The target is a DUF4625 domain-containing protein from Flavobacteriaceae, possibly just one domain of it, and the starting design is a 92-residue minibinder.

Target: MKKTIFLSALVAIGMTFTNCSSDDDGNADTIAPTISIQSPDLNQTYSTDQGNFLGPEIAILTAQGVDNVKMETMTLTVLNSDGTVVFEETRSNNDPDNETILTISDGFETTNAGTYNVIFTATDGSGNTETSNPRTFTYED

Starting design: SKFKVKIKLKNKNLPLNNEDRYIAKVYVKIQYKDGTIETDTYTVDGKDYTTEEFIEKVVEDYIKEMEDNPEIVKIGLSILFRGQIFEIIIEP

Predicted starting complex, target first:
Amino acid sequence: MKKTIFLSALVAIGMTFTNCSSDDDGNADTIAPTISIQSPDLNQTYSTDQGNFLGPEIAILTAQGVDNVKMETMTLTVLNSDGTVVFEETRSNNDPDNETILTISDGFETTNAGTYNVIFTATDGSGNTETSNPRTFTYED
Amino acid sequence: SKFKVKIKLKNKNLPLNNEDRYIAKVYVKIQYKDGTIETDTYTVDGKDYTTEEFIEKVVEDYIKEMEDNPEIVKIGLSILFRGQIFEIIIEP
């Protein structure tokens, strides 16, 4: 189907709208989101090798962003001890039933022992952003 | 079945969006007879399953893979699904 198919019954149905700007909360005065880090626990330790053919322990990295109007995205960023980004994921808000809360949760794993930080960034529907403090965790041999 | 399957569950009570409840992340490690190791990480839609049904389906699929490919001698799985980690070993 490569061709535009026109059914040219364009009927303007007159609807009376009371113009209501009660959705101002959605756009004009949006406060930046807040972030609650759920995982990892502060200074959580993980194994680089669980043994038994499983490889590294999986670190579940989870945070919840809350906005007074609409959450748009959550991003997690993992940095190694040198400050290099070694893992990054983003979730967009596709839940029509819950516009104000967006959770990001993902698994990270590495064979490289050391100290890591995860940082979460929340963006609302108006472009306001909040960045969490780094949450530190470690992988040990 | 002629395969040994060990399943271990690690539980965390984490908040999830509805969409996150449907998607599993699978970390797989495969050992071949010649000593070769392959690893992969992928996501799978688990929307139509209970958690137990999903894990059983994944295990059954990998058992069939081993049946069809006798060069595979061991499979290790870590599955992150609905805030839980399932650790699974399949071997003859």

The binder lays its sheet over target F53, L54, I58 and I60, while a long loop reaches toward target R91 and T103. Binder K10, D20 and K25 form salt bridges with target E57, R91 and D106, respectively. None of these binders has been made or assayed; structures and binding effects alike are computed.

## N17F/S78K

N17→F/S78→K is a better predicted binder and becomes the working design. In strand 4, serine only rested against target I58; lysine also reaches the backbone of target L54 and P56 and pairs with E109. In the loop, F17 gives up asparagine's hydrogen bond to target T103. Lysine looks the likelier contributor, but the mutations come together and the pose shifts.

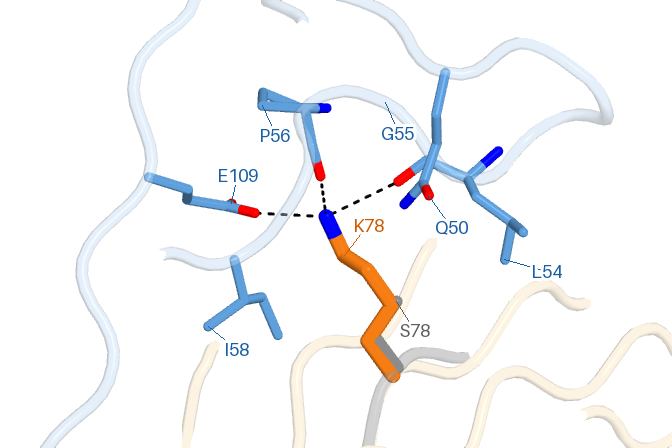
S78→K near target L54, P56, I58 and E109, with the old side chain gray, the new one orange and target residues blue. Throughout, dashed lines are the polar contacts of just the one model drawn; the text follows the consensus of the predictions, so the two can differ.

## Q31V

Q31→V leaves computed binding essentially unchanged, so the working design stays. Both side chains lie against target F53 from strand 2, suggesting the amide is dispensable.

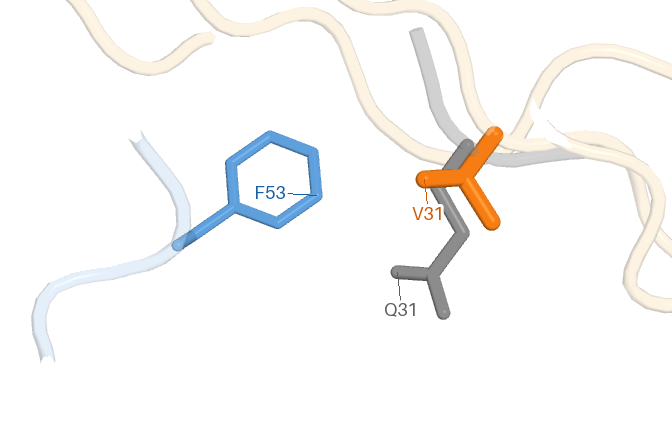
Q31→V beside target F53.

## D20E/K25P

D20→E/K25→P is strongly disfavored by the calculation and is dropped. The longer loop glutamate no longer pairs with target R91, and proline loses lysine's bonds to target D106 and G107. Proline may also distort strand 2, and the pose moves.

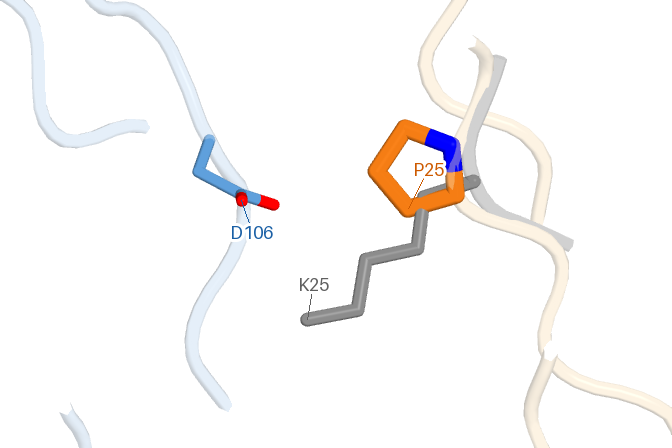
K25→P near target D106, with the old binder overlaid on the new pose.

## K25Y/I75D

With K25→Y/I75→D, computed binding goes down sharply, and neither mutation is kept. Uncharged tyrosine merely grazes target D106, where lysine made a salt bridge. Position 75 hardly met the target, though aspartate could unsettle strand 4.

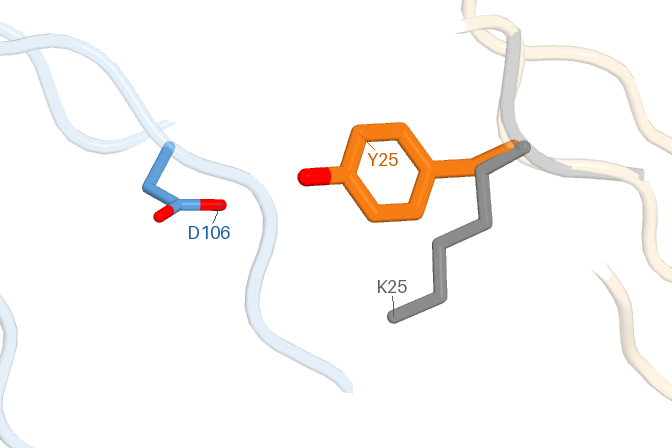
K25→Y near target D106, with the old binder overlaid on the new pose.

## Y27F/K78Q

Y27→F/K78→Q is expected to reduce affinity and is set aside. In a shifted pose, phenylalanine still covers target I58 but lacks tyrosine's hydrogen bond to the G107 backbone. Glutamine keeps the bonds to the target L54 and P56 backbone, yet has no charge to offer E109, a plausible cost.

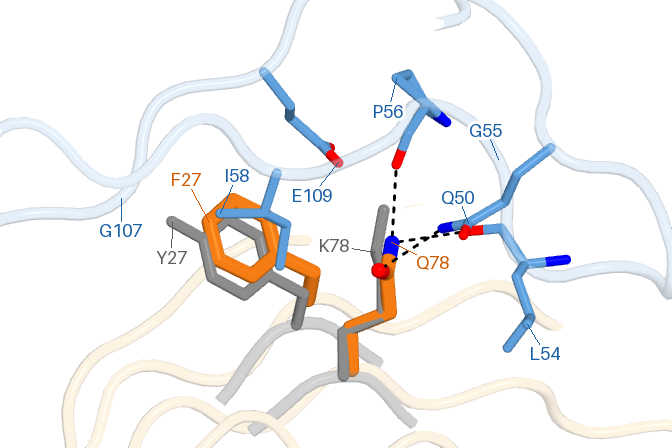
Y27→F/K78→Q among target L54, P56, I58, G107 and E109.

## K29V/E87A

K29→V/E87→A makes a poorer predicted binder and is not retained. Valine still contacts target F53, but alanine in strand 5 cannot hydrogen-bond to target Q50 as glutamate did. The pose shifts and binder K10 loses target E57, so weakened polar contacts may be responsible.

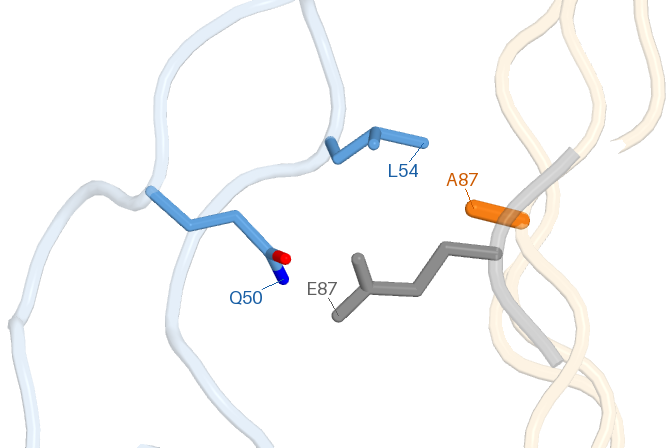
E87→A near target Q50 and L54.

## K25W

K25→W is expected to reduce affinity greatly and is discarded. Tryptophan abandons target D106 and G107 to lie on I58, while binder Y27 loses its hold on I58 and G107. This lone mutation suggests that bulk cannot replace the charge here, and may crowd a neighbor.

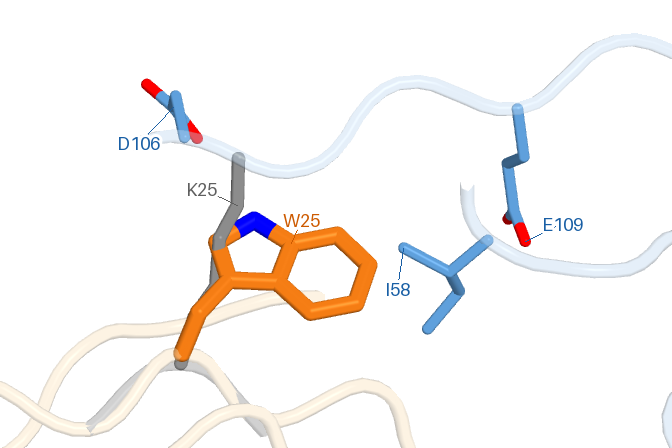
K25→W with target I58, D106 and E109, the old binder overlaid on the new pose.

## I85V/E87K

The calculation is indifferent to I85→V/E87→K, and the working design stands. Valine covers target I58 and I60 as isoleucine did, and lysine preserves the contacts with target Q50 and L54. Position 87 apparently accepts either charge in this setting.

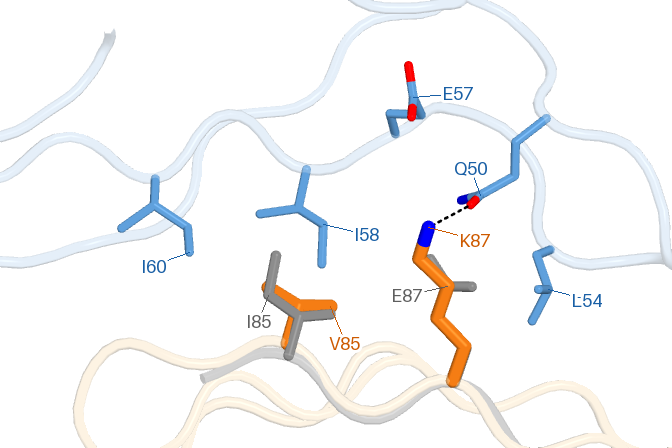
I85→V/E87→K against target Q50, L54, E57, I58 and I60.

## I30P

I30→P has little effect on predicted affinity and is not adopted. Isoleucine only brushed target F53; proline touches I5 near the target's N-terminus, with no evident benefit.

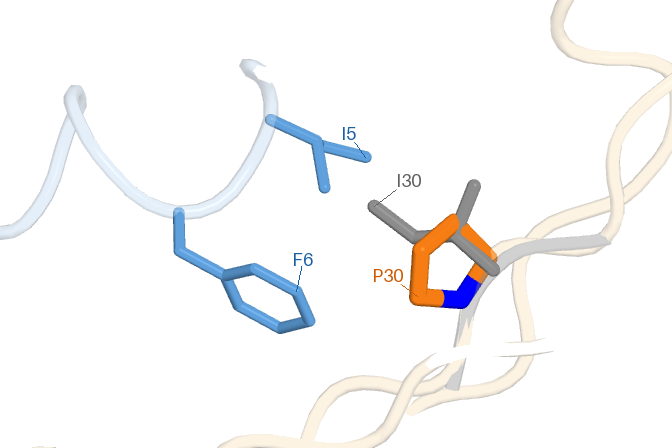
I30→P near target I5 and F6, with the old binder overlaid on the new pose.

## K78L

Computed binding falls steeply with K78→L, so lysine stays. Leucine keeps the contact with target I58 but loses the backbone hydrogen bonds and the E109 salt bridge, and the pose shifts. Hydrophobic contact alone seems insufficient here.

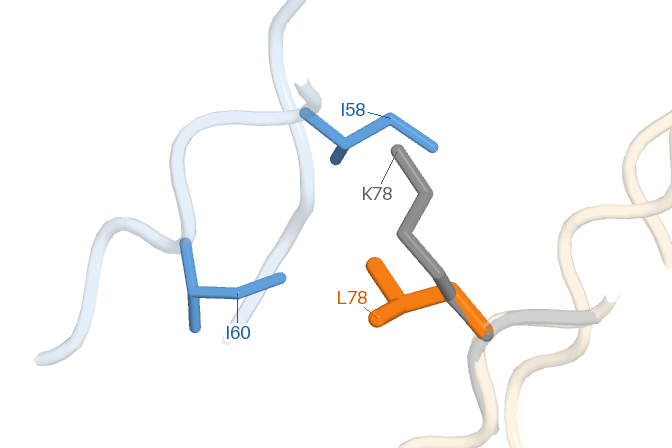
K78→L near target I58 and I60, with the old binder overlaid on the new pose.

## Q31T/K78R

Q31→T/K78→R is a far poorer predicted binder and is left behind. Threonine still meets target F53. Arginine keeps the bonds to target E109 and P56 but misses the L54 backbone, and binder K10, K25 and Y27 lose contacts too. Since position 31 tolerated valine, the bulkier guanidinium is the likelier cause, though it is not tested alone.

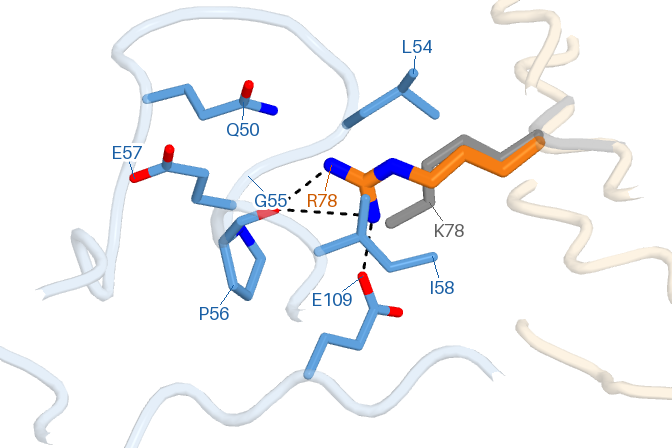
K78→R among target L54, P56, I58 and E109, with the old binder overlaid on the new pose.

## Y27W

Y27→W is favored by the calculation and becomes the working design. The indole spreads over target I58, G107 and E109, giving up tyrosine's hydrogen bond to G107. The pose adjusts, and binder K29 and I89 gain contacts with target F53. Broader packing appears to outweigh the lost bond.

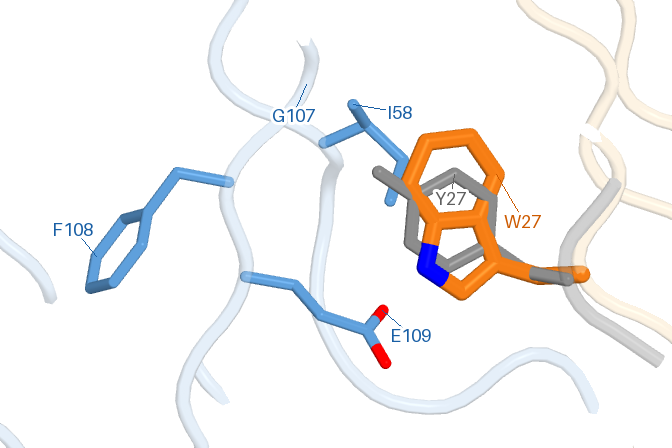
Y27→W against target I58, G107, F108 and E109.

## N11G/I85V

Computed binding goes up with N11→G/I85→V, and both mutations are carried forward. Glycine largely releases target I60, while valine keeps isoleucine's contacts. Further along the loop, binder L16 settles onto target T103 and S105, and F17 onto N98. Glycine's flexibility may allow this, as valine brought no gain in its earlier pairing, but neither mutation is isolated.

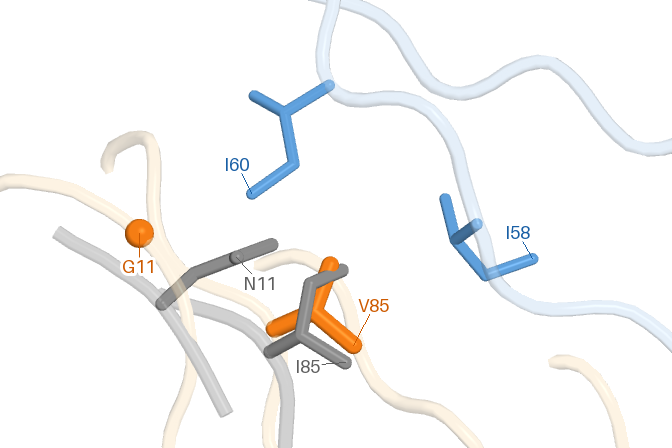
N11→G/I85→V near target I58 and I60.

## I30V

Predicted affinity holds about level with I30→V, which is not taken up. Like proline, valine trades a glancing contact with target F53 for one with I5; this position seems peripheral.

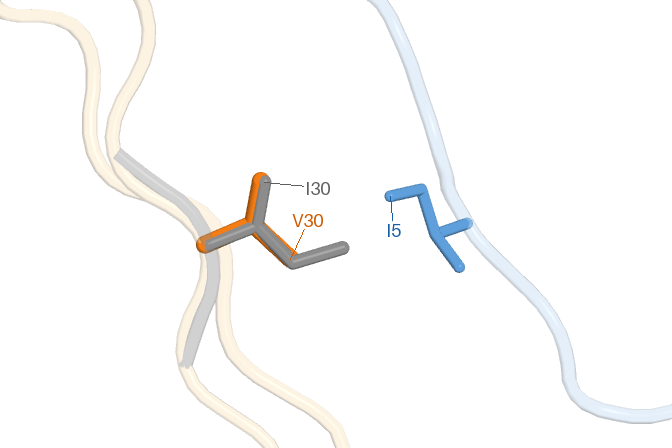
I30→V near target I5, with the old binder overlaid on the new pose.

## D20G/E87K

D20→G/E87→K is disfavored by the calculation, leaving the working design in place. Lysine turns a like-charge encounter with target E57 into a salt bridge. Glycine, however, loses aspartate's bonds to target R91 and S105, and binder L16 and F17 lose some packing. The loop probably pays more than strand 5 gains.

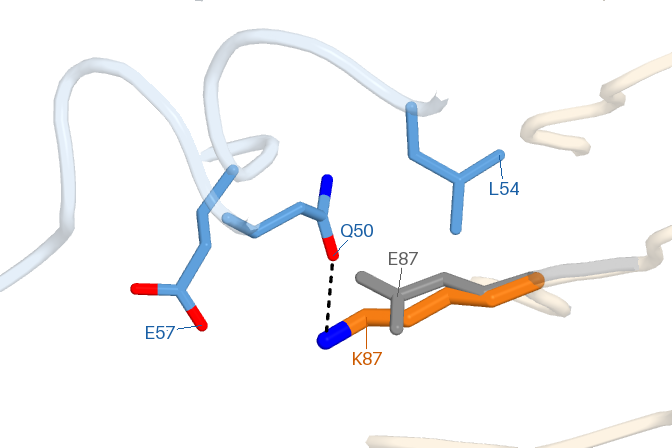
E87→K among target Q50, L54 and E57.

## F17Q/K78V

A large drop in computed binding follows F17→Q/K78→V, and the variant is dropped. Phenylalanine lay against target N98 and I101, its backbone bonded to T103; glutamine only skims target Q64. Valine loses all of lysine's polar bonds, as leucine did, which could by itself explain the drop.

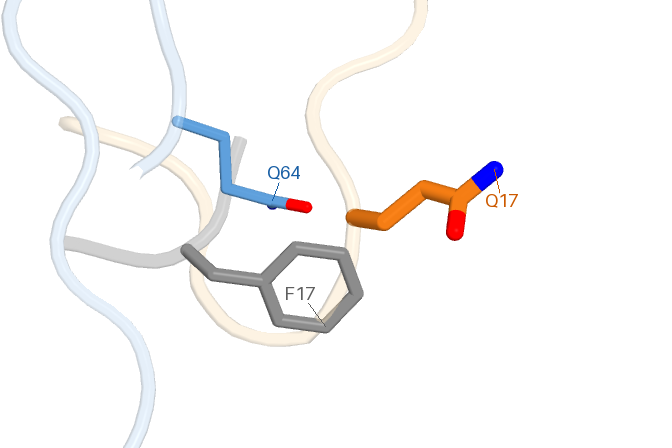
F17→Q near target Q64, with the old binder overlaid on the new pose.

## R21T/K29P

R21→T/K29→P is expected to reduce affinity and is not kept. In the loop, threonine exchanges arginine's salt bridge with target D95 for contact with T103, and binder L16 and F17 lose packing. Proline still touches target F53 but no longer bonds to its backbone. Either mutation could be responsible.

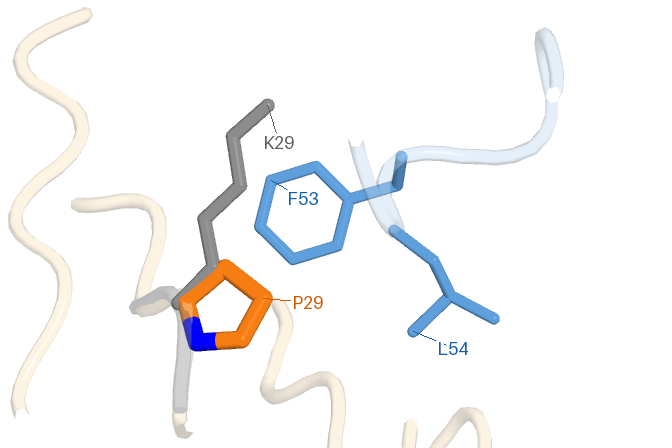
K29→P near target F53 and L54, with the old binder overlaid on the new pose.

## The final design

The best design carries N11→G/N17→F/Y27→W/S78→K/I85→V. It is a far better predicted binder than the start, and its interface is modelled with confidence.

Final design: SKFKVKIKLKGKNLPLFNEDRYIAKVWVKIQYKDGTIETDTYTVDGKDYTTEEFIEKVVEDYIKEMEDNPEIVKIGLKILFRGQVFEIIIEP

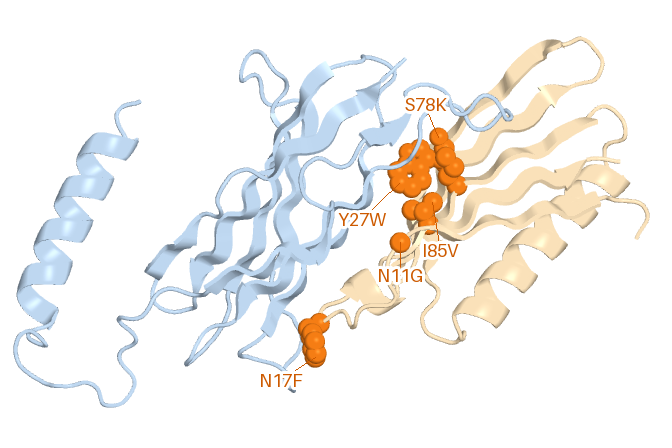
The final complex, with the target pale blue, the binder pale orange and side chains that differ from the start as orange spheres.

## What this target wants

The predictions favor a sheet that covers the target's hydrophobic F53, L54, I58 and I60 while answering the nearby acids. The clearest preferences are for lysine at binder 25, facing target D106, and lysine at binder 78, reaching target E109 and the L54 and P56 backbone. Tryptophan is preferred at binder 27, over target I58. Valine or isoleucine serves at binder 85, and a long polar side chain at 87 can reach target Q50.

In the loop, where the evidence comes from paired mutations, the calculation favors glycine at 11, phenylalanine at 17, aspartate at 20 for target R91 and arginine at 21 for target D95.

The substitutions to avoid are aromatics or proline at binder 25, uncharged side chains and probably arginine at 78, and those that break the loop's salt bridges. Binder positions 30 and 31 tolerate some change but show no predicted gain.